# Substitutions in a minibinder against a bacterial DUF192 protein

The target was a bacterial DUF192 domain-containing protein.

Target sequence: MARILLPLLLLLTAWSGAHAQSTGFERSALIIETADGKQHRFSVELAVTPQQQAQGLMYRERLETEAGMLFLYEPPQEIAMWMKNTVIPLDMIFVDESGAVTGVAERTIPFSTQTIESPGLARAVLELNAGTAERLNIAPGARLIHQAFR

Starting binder: MERFIIYEEDDGEEFLMNIMSKKTLERYLKHHKLEIEIDDDGDKYFDVEGMRLYVEKIEVEEE

Predicted complex (target, then binder):
């Protein structure tokens, strides 16, 4: 795996262009159905534009228990995520076009610039508080129910 | 194998956006109807949704 040694990006900028105007996130309801048939409801922020995806959950000091961020990728693609400037640990859930969970990276390390890669083509990555996937048994066999998936 | 680092630059600092295989990069560019351009410094880039993303080819020993 290639190691990426990129300098720290500051999210606070005097730039008044697309970056500043697109740093807000819309909220959306999301249901995760686990393999045992249980359903868990989340209220997620959507990261759709490159600017939203670049910011992600950087500098967030807290997520509510049923909050998260759903990164949406068009077209589906291999994804490398990292925890740069991310101060809380997260679970990263990789999701294909059908909404099926393809992999989970649990309890990511805050501030790490080591990449975490999807196990194949991802339509989405869902970031939740660390420990959520274990607590709710979110793993391959689970699926996301949301209008972004076929 | 070939991999492509996709990153933005802001105030001289670089920020990783993704690492793509050649096939993934080609599909991405086709989907968004983009072409790789070269700036005055010889750096390859494309503009998507108002954001300039630079492209750097690397060779990865794991295949």
């Amino acid at each position: 795996m290639a190691r990426i040694l990129l300098p720290l990006l500051l999210l606070l900028t005097a730039w008044s262009g697309a970056h500043a105007q697109s740093t807000g996130f819309e909220r959306s309801a999301l249901i995760i159905e686990t393999a045992d048939g249980k359903q868990h409801r989340f209220s997620v922020e959507l990261a759709v534009t490159p600017q939203q995806q670049a910011q992600g959950l950087m500098y967030r000091e807290r997520l509510e228990t049923e909050a998260g961020m759903l990164f949406l990728y068009e077209p589906p693609q291999e994804i490398a995520m990292w925890m740069k400037n991310t101060v809380i640990p997260l679970d990263m859930i990789f999701v294909d076009e059908s909404g099926a969970v393809t992999g989970v990276a649990e309890r990511t390390i805050p501030f790490s610039t080591q990449t975490i890669e999807s196990p194949g083509l991802a339509r989405a990555v869902l970031e939740l508080n660390a420990g959520t996937a274990e607590r709710l048994n979110i793993a391959p066999g689970a699926r996301l129910i949301h209008q972004a998936f076929r | 194998m070939e991999r492509f680092i996709i990153y933005e630059e802001d105030d001289g600092e670089e920020f990783l956006m993704n690492i793509m295989s050649k096939k993934t990069l080609e599909r991405y560019l086709k989907h968004h109807k983009l072409e790789i351009e070269i700036d005055d410094d010889g750096d390859k880039y494309f503009d998507v949704e108002g954001m300039r993303l630079y492209v750097e080819k690397i060779e990865v020993e794991e295949e």

All structures and binding changes described here are computational predictions, not experimental observations.

## F15M+M20N

With F15M+M20N, predicted binding was greatly weakened relative to the starting design, and no reliable pose emerged. On the binder's second strand, F15 had packed against target A54, M58 and K84, while M20 only grazed target Q77. The variant removed an aromatic ring and made a hydrophobic neighbourhood more polar, and either could have been responsible.

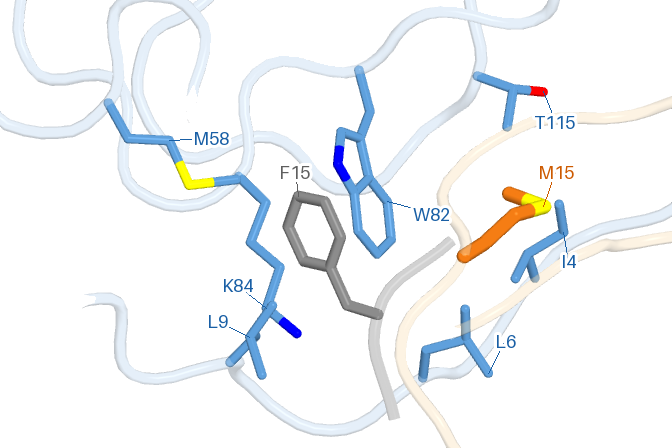
F15M overlaid on the earlier pose near target M58, W82 and K84, with the old side chain gray, the new one orange and target residues blue. These views use one predicted model apiece and draw its polar contacts as dashes; a bond that most other predictions lack is treated as absent in the text.

## L16V+N18G

In terms of modelled binding, L16V+N18G made the binder far inferior to the running best. Binder L16 had rested on target W82. N18, on the same strand, had hydrogen-bonded to target Q77 and the backbone of E78 and A80, and packed on I79. Valine has less reach and glycine has no side chain, so both may have contributed to the loss of a dependable pose.

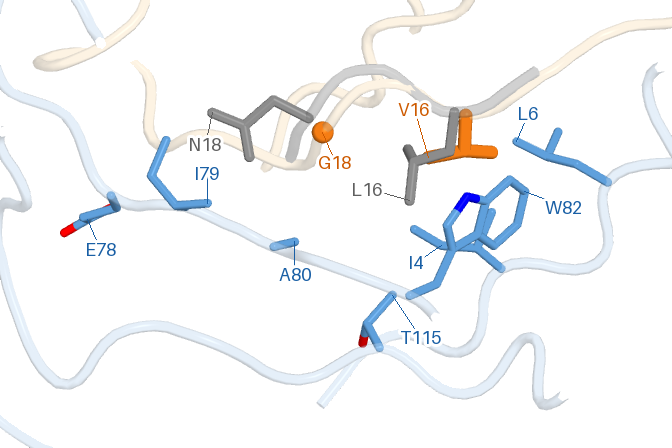
L16V and N18G overlaid on the earlier pose near target E78, I79, A80 and W82.

## E8N+N18H+I19P

The E8N+N18H+I19P change seemed to hurt predicted binding badly. Binder E8, on the first strand, had hydrogen-bonded to target H19, and binder I19 had packed on target I4 and A80. Histidine may not reproduce the bonding geometry of N18, and proline, lacking a backbone NH, tends to disrupt strands. With no settled pose, these effects could not be separated.

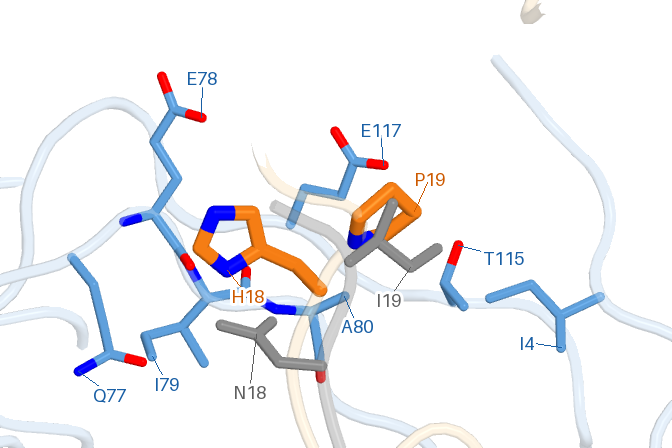
N18H and I19P overlaid on the earlier pose near target Q77, E78, I79 and A80.

## V48L

V48L left computed binding much weaker than in the running best. Binder V48, on the fourth strand, had scarcely met target P50, so its contacts did not explain why the pose became uncertain. Perhaps the β-branched valine supported the sheet or positioned the following loop.

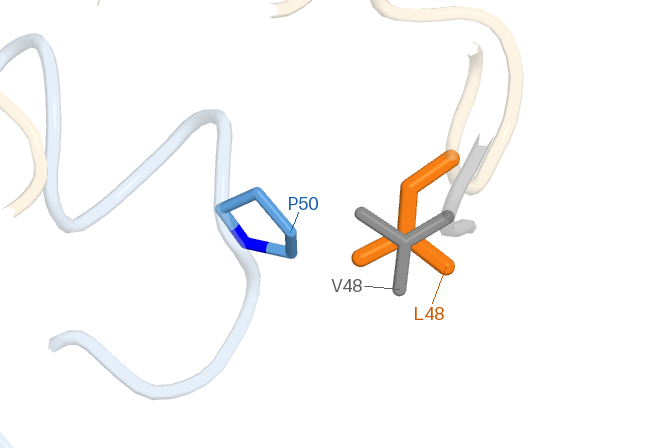
V48L beside target P50.

## N18K+E49M

N18K+E49M made the binder a far poorer predicted partner than the running best, with no convincing pose. Lysine is long and cannot both donate and accept hydrogen bonds as the N18 amide can. Binder E49, in a loop, had packed on target P50 and bonded through its backbone to target Q51. Methionine retained that backbone but removed the charge, leaving either substitution a plausible cause.

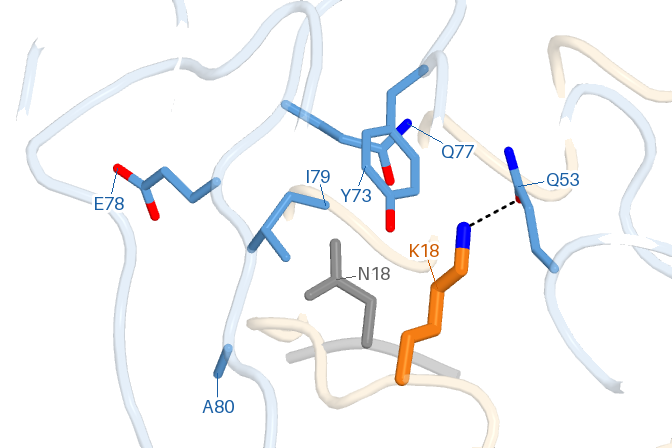
N18K among target Q77, E78, I79 and A80.

## Y7F+H31Y+E49V

The Y7F+H31Y+E49V change appeared to do severe harm to modelled binding. Binder Y7, on the first strand, had made no lasting target contact, whereas H31, on the first helix, had packed against target E74 and P75. Valine at 49 put a branched hydrophobe in the loop facing target P50. No trustworthy pose remained to distinguish these effects.

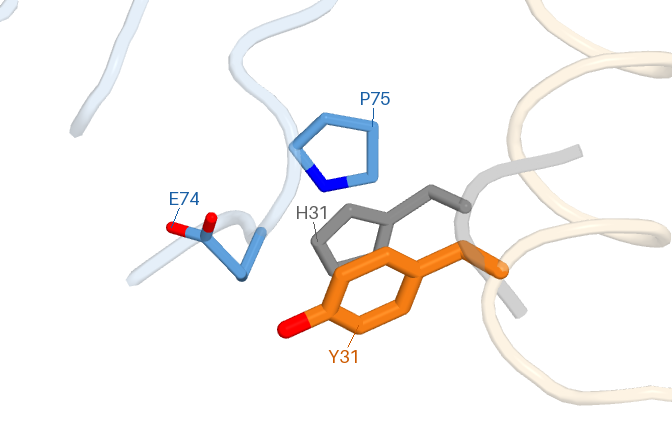
H31Y beside target E74 and P75.

## F15M

With F15M alone, predicted binding improved, and this variant became the running best. Binder M15 kept the packing on target M58 and K84 but gave up A54. The gain was not evident from the contacts, though a flexible chain may fit here more easily than a rigid ring. The result implicated M20N, alone or in combination, in the first variant's failure.

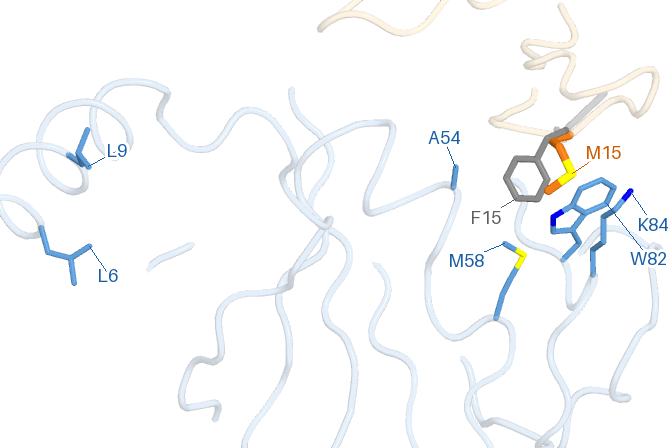
F15M near target A54, M58, W82 and K84.

## I6L+E9I+E49D

For computed binding, I6L+E9I+E49D made the binder superior to the running best, and all three were carried forward. Binder positions 6 and 9, on the first strand, had no persistent target contacts before or after. D49 preserved the packing on target P50 and the backbone bond to Q51. Elsewhere, binder M20 now packed on target Q77, and binder S21 formed a backbone hydrogen bond to target E78. The binder may have seated itself better, but no single substitution could be credited.

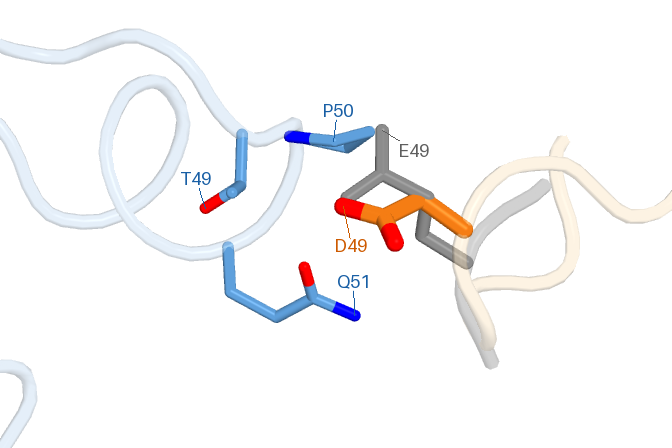
E49D beside target T49, P50 and Q51.

## M17V

The M17V change was predicted to hurt considerably, leaving the pose unresolved. Binder M17, on the second strand, had packed against target P50 and A54. Valine is also hydrophobic and suits strands, so the likelier problem was that it could not reach this helical patch.

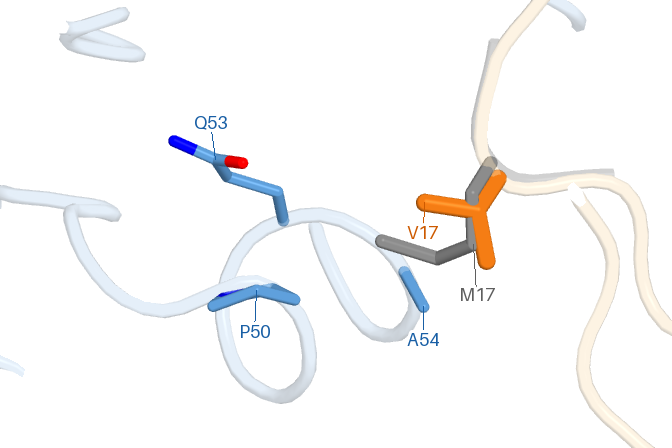
M17V near target P50, Q53 and A54.

## H31M+M51Y

Under H31M+M51Y, modelled binding fell far below the running best, with no credible pose. Methionine removed the ring that binder H31 had laid against target E74 and P75. Binder M51, on the fifth strand, had packed on target P50 and Q51, where tyrosine may have been too bulky. Neither effect was isolated.

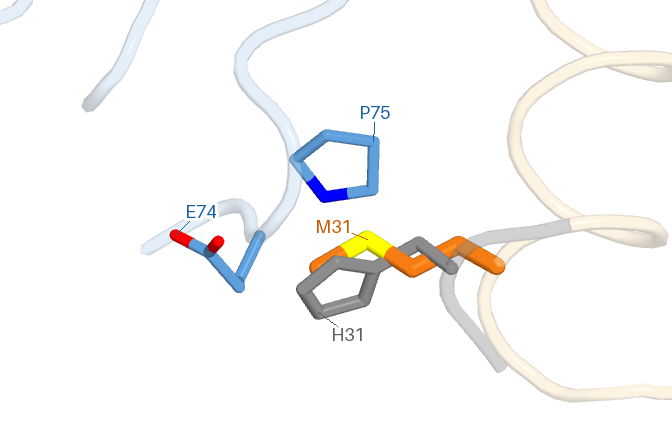
H31M beside target E74 and P75.

## E8R+H31Y

E8R+H31Y gave a better predicted binder than the running best and replaced it. Binder E8 had by now only brushed target H19 and A54, whereas the longer R8 packed on A54. Y31 kept the contacts with target E74 and P75, and binder M15 shifted from target M58 to W82. The arginine's reach may have helped, although the pair was not separated. Tyrosine at 31 was evidently tolerated here, casting suspicion on Y7F or E49V in the earlier triple variant.

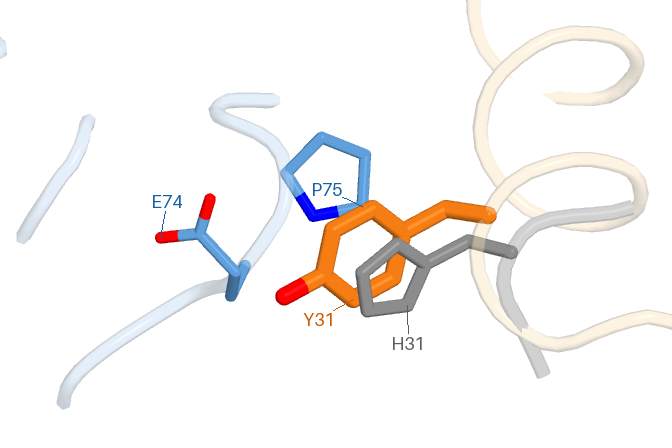
H31Y next to target E74 and P75.

## R3N+R27M+D49N

The R3N+R27M+D49N change seemed very damaging to computed binding, and the pose was no longer well defined. Binder R3, on the first strand, had formed a salt bridge with target E117, which asparagine cannot make. Helical R27 had lightly touched target P75, P76 and L121, and D49N neutralized the loop by target P50. The salt bridge was an obvious suspect, but all three substitutions removed a charge.

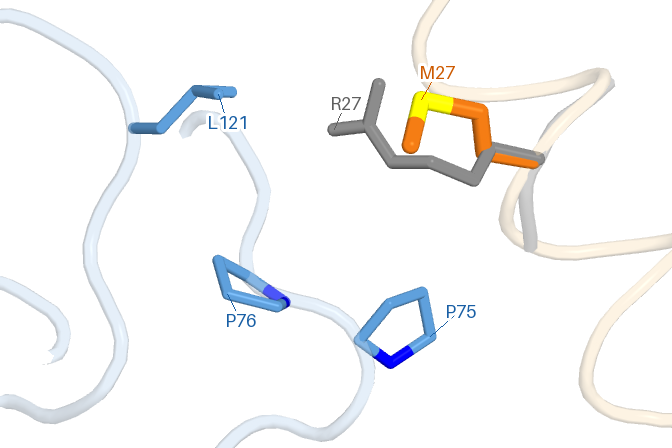
R27M overlaid on the earlier pose near target P75, P76 and L121.

## Y31L+M51F

With Y31L+M51F, predicted binding dropped sharply relative to the running best, and no firm pose was found. As with H31M+M51Y, the binder lost a ring against target E74 and P75 and acquired one against target P50 and Q51. Position 31 may need a flat side chain, position 51 a flexible one, or both.

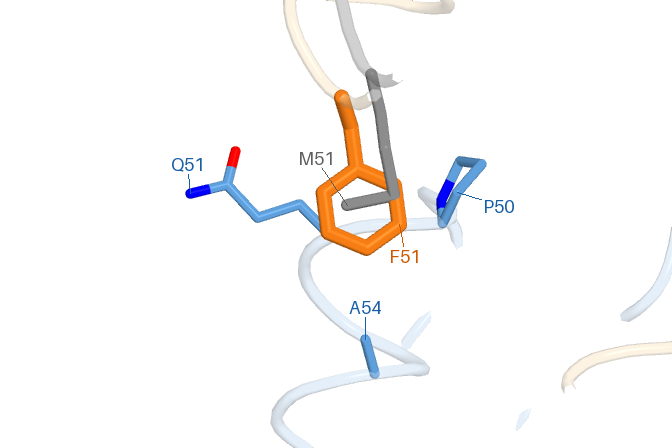
M51F near target P50, Q51 and A54.

## L16M+Y31H

In modelled binding, L16M+Y31H surpassed the running best and was carried forward. Binder M16 packed on target A80 as well as W82, while M15 lost its W82 contact. The restored H31 met target E74 and P75 as tyrosine had. Methionine's longer reach was a reasonable explanation, though the histidine may have contributed.

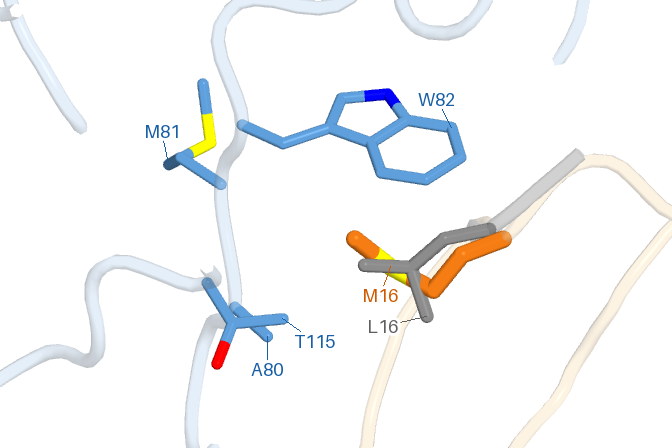
L16M near target A80, M81 and W82.

## M16L+T24M

The M16L+T24M change was predicted to hurt greatly, leaving no reliable pose. Binder M16 had spanned target A80 and W82. T24, on the binder's first helix, had packed on target Q77 and E78 and hydrogen-bonded to E78. Since leucine at 16 had served in earlier designs, replacing the small hydroxyl-bearing threonine seemed the more likely cause.

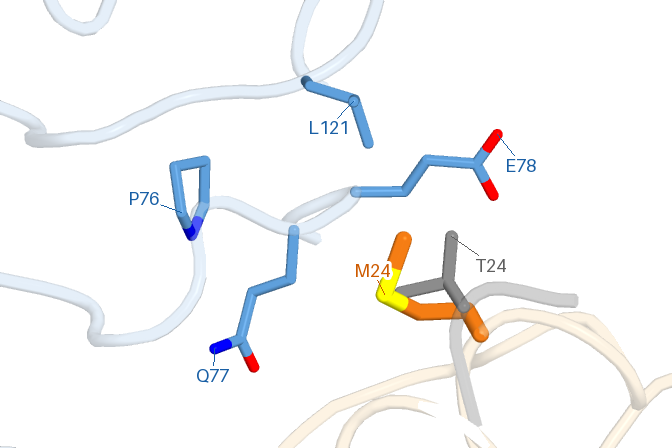
T24M near target P76, Q77, E78 and L121.

## M16L+T24M+M51F

M16L+T24M+M51F left computed binding far weaker than in the running best. It repeated the previous pair and placed phenylalanine where binder M51 had met target P50 and Q51. The pose was again uncertain, so the ring offered no rescue, but its own cost could not be judged.

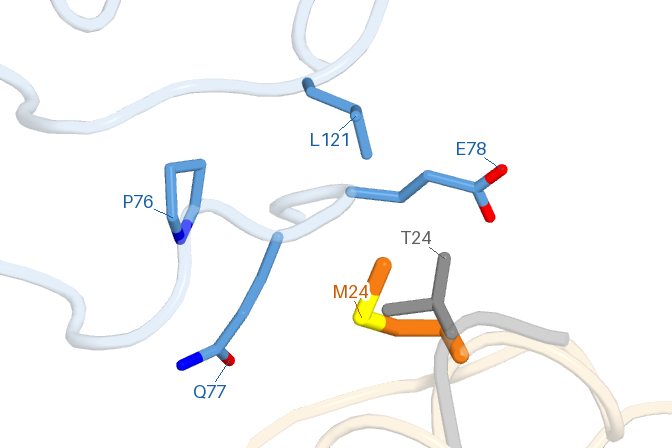
T24M beside target Q77 and E78.

## M16L+M17V

As a predicted partner for the target, M16L+M17V was far inferior to the running best and had no dependable pose. Both substitutions shortened binder side chains, one facing target A80 and W82, the other target P50 and A54. M17V had already failed alone and may have been sufficient here.

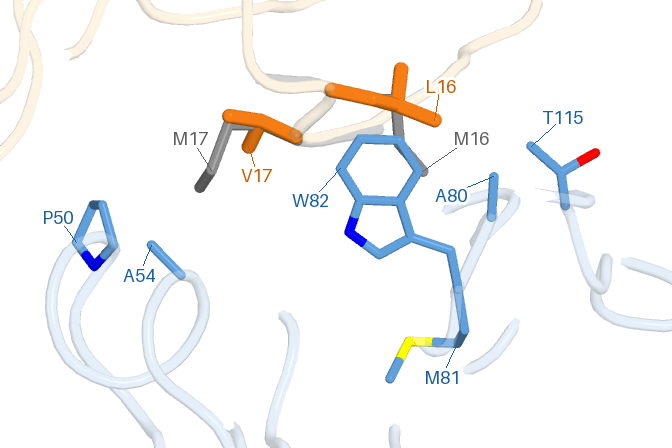
M16L and M17V overlaid on the earlier pose near target P50, A54, A80 and W82.

## The final design

The overall best came from the L16M+Y31H variant and differed from the start by I6L+E8R+E9I+F15M+L16M+E49D. Its predicted binding was far better than the starting design's, and its interface was modelled with confidence.

Final binder: MERFILYRIDDGEEMMMNIMSKKTLERYLKHHKLEIEIDDDGDKYFDVDGMRLYVEKIEVEEE

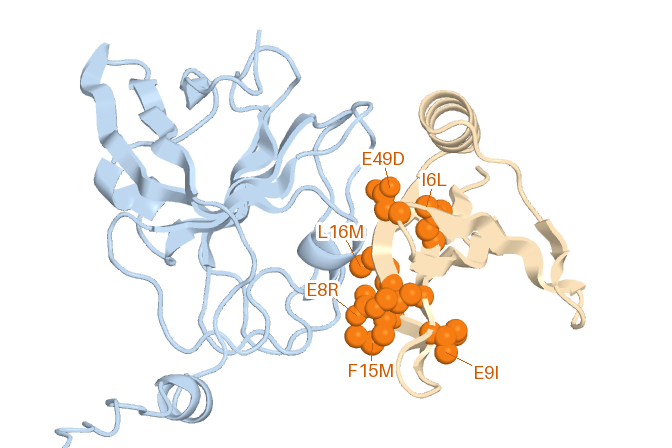
The final complex, with the target pale blue, the binder pale orange and side chains that differ from the start as orange spheres.

## What this target wants

The predictions favored a binder whose second strand carried long, flexible hydrophobes: M15 against target K84, M16 against A80 and W82, and M17 against P50 and A54. Further along, they favored the N18 amide, bonding to target Q77 and the backbone of E78 and A80, with binder I19 and M20 packing alongside and the small, polar S21 and T24 bonding to target E78.

Around that strand, the favored designs had a histidine or tyrosine ring at binder 31 against target E74 and P75, and an acidic residue at 49 and methionine at 51 by target P50 and Q51. In the final model, binder R8 reached target A54, binder R27 and H32 bonded to the target backbone at P76 and E74, and binder R3 and E13 formed salt bridges with target E117 and K84.

The clearest substitutions to avoid were M17V and V48L, each predicted to be very costly alone. The predictions also disfavored replacing N18, M20 or T24, putting proline at 19, removing the charge at 3, 27 or 49, and using an aliphatic residue at 31 or an aromatic one at 51. Those warnings were less certain, because each came from variants with several substitutions.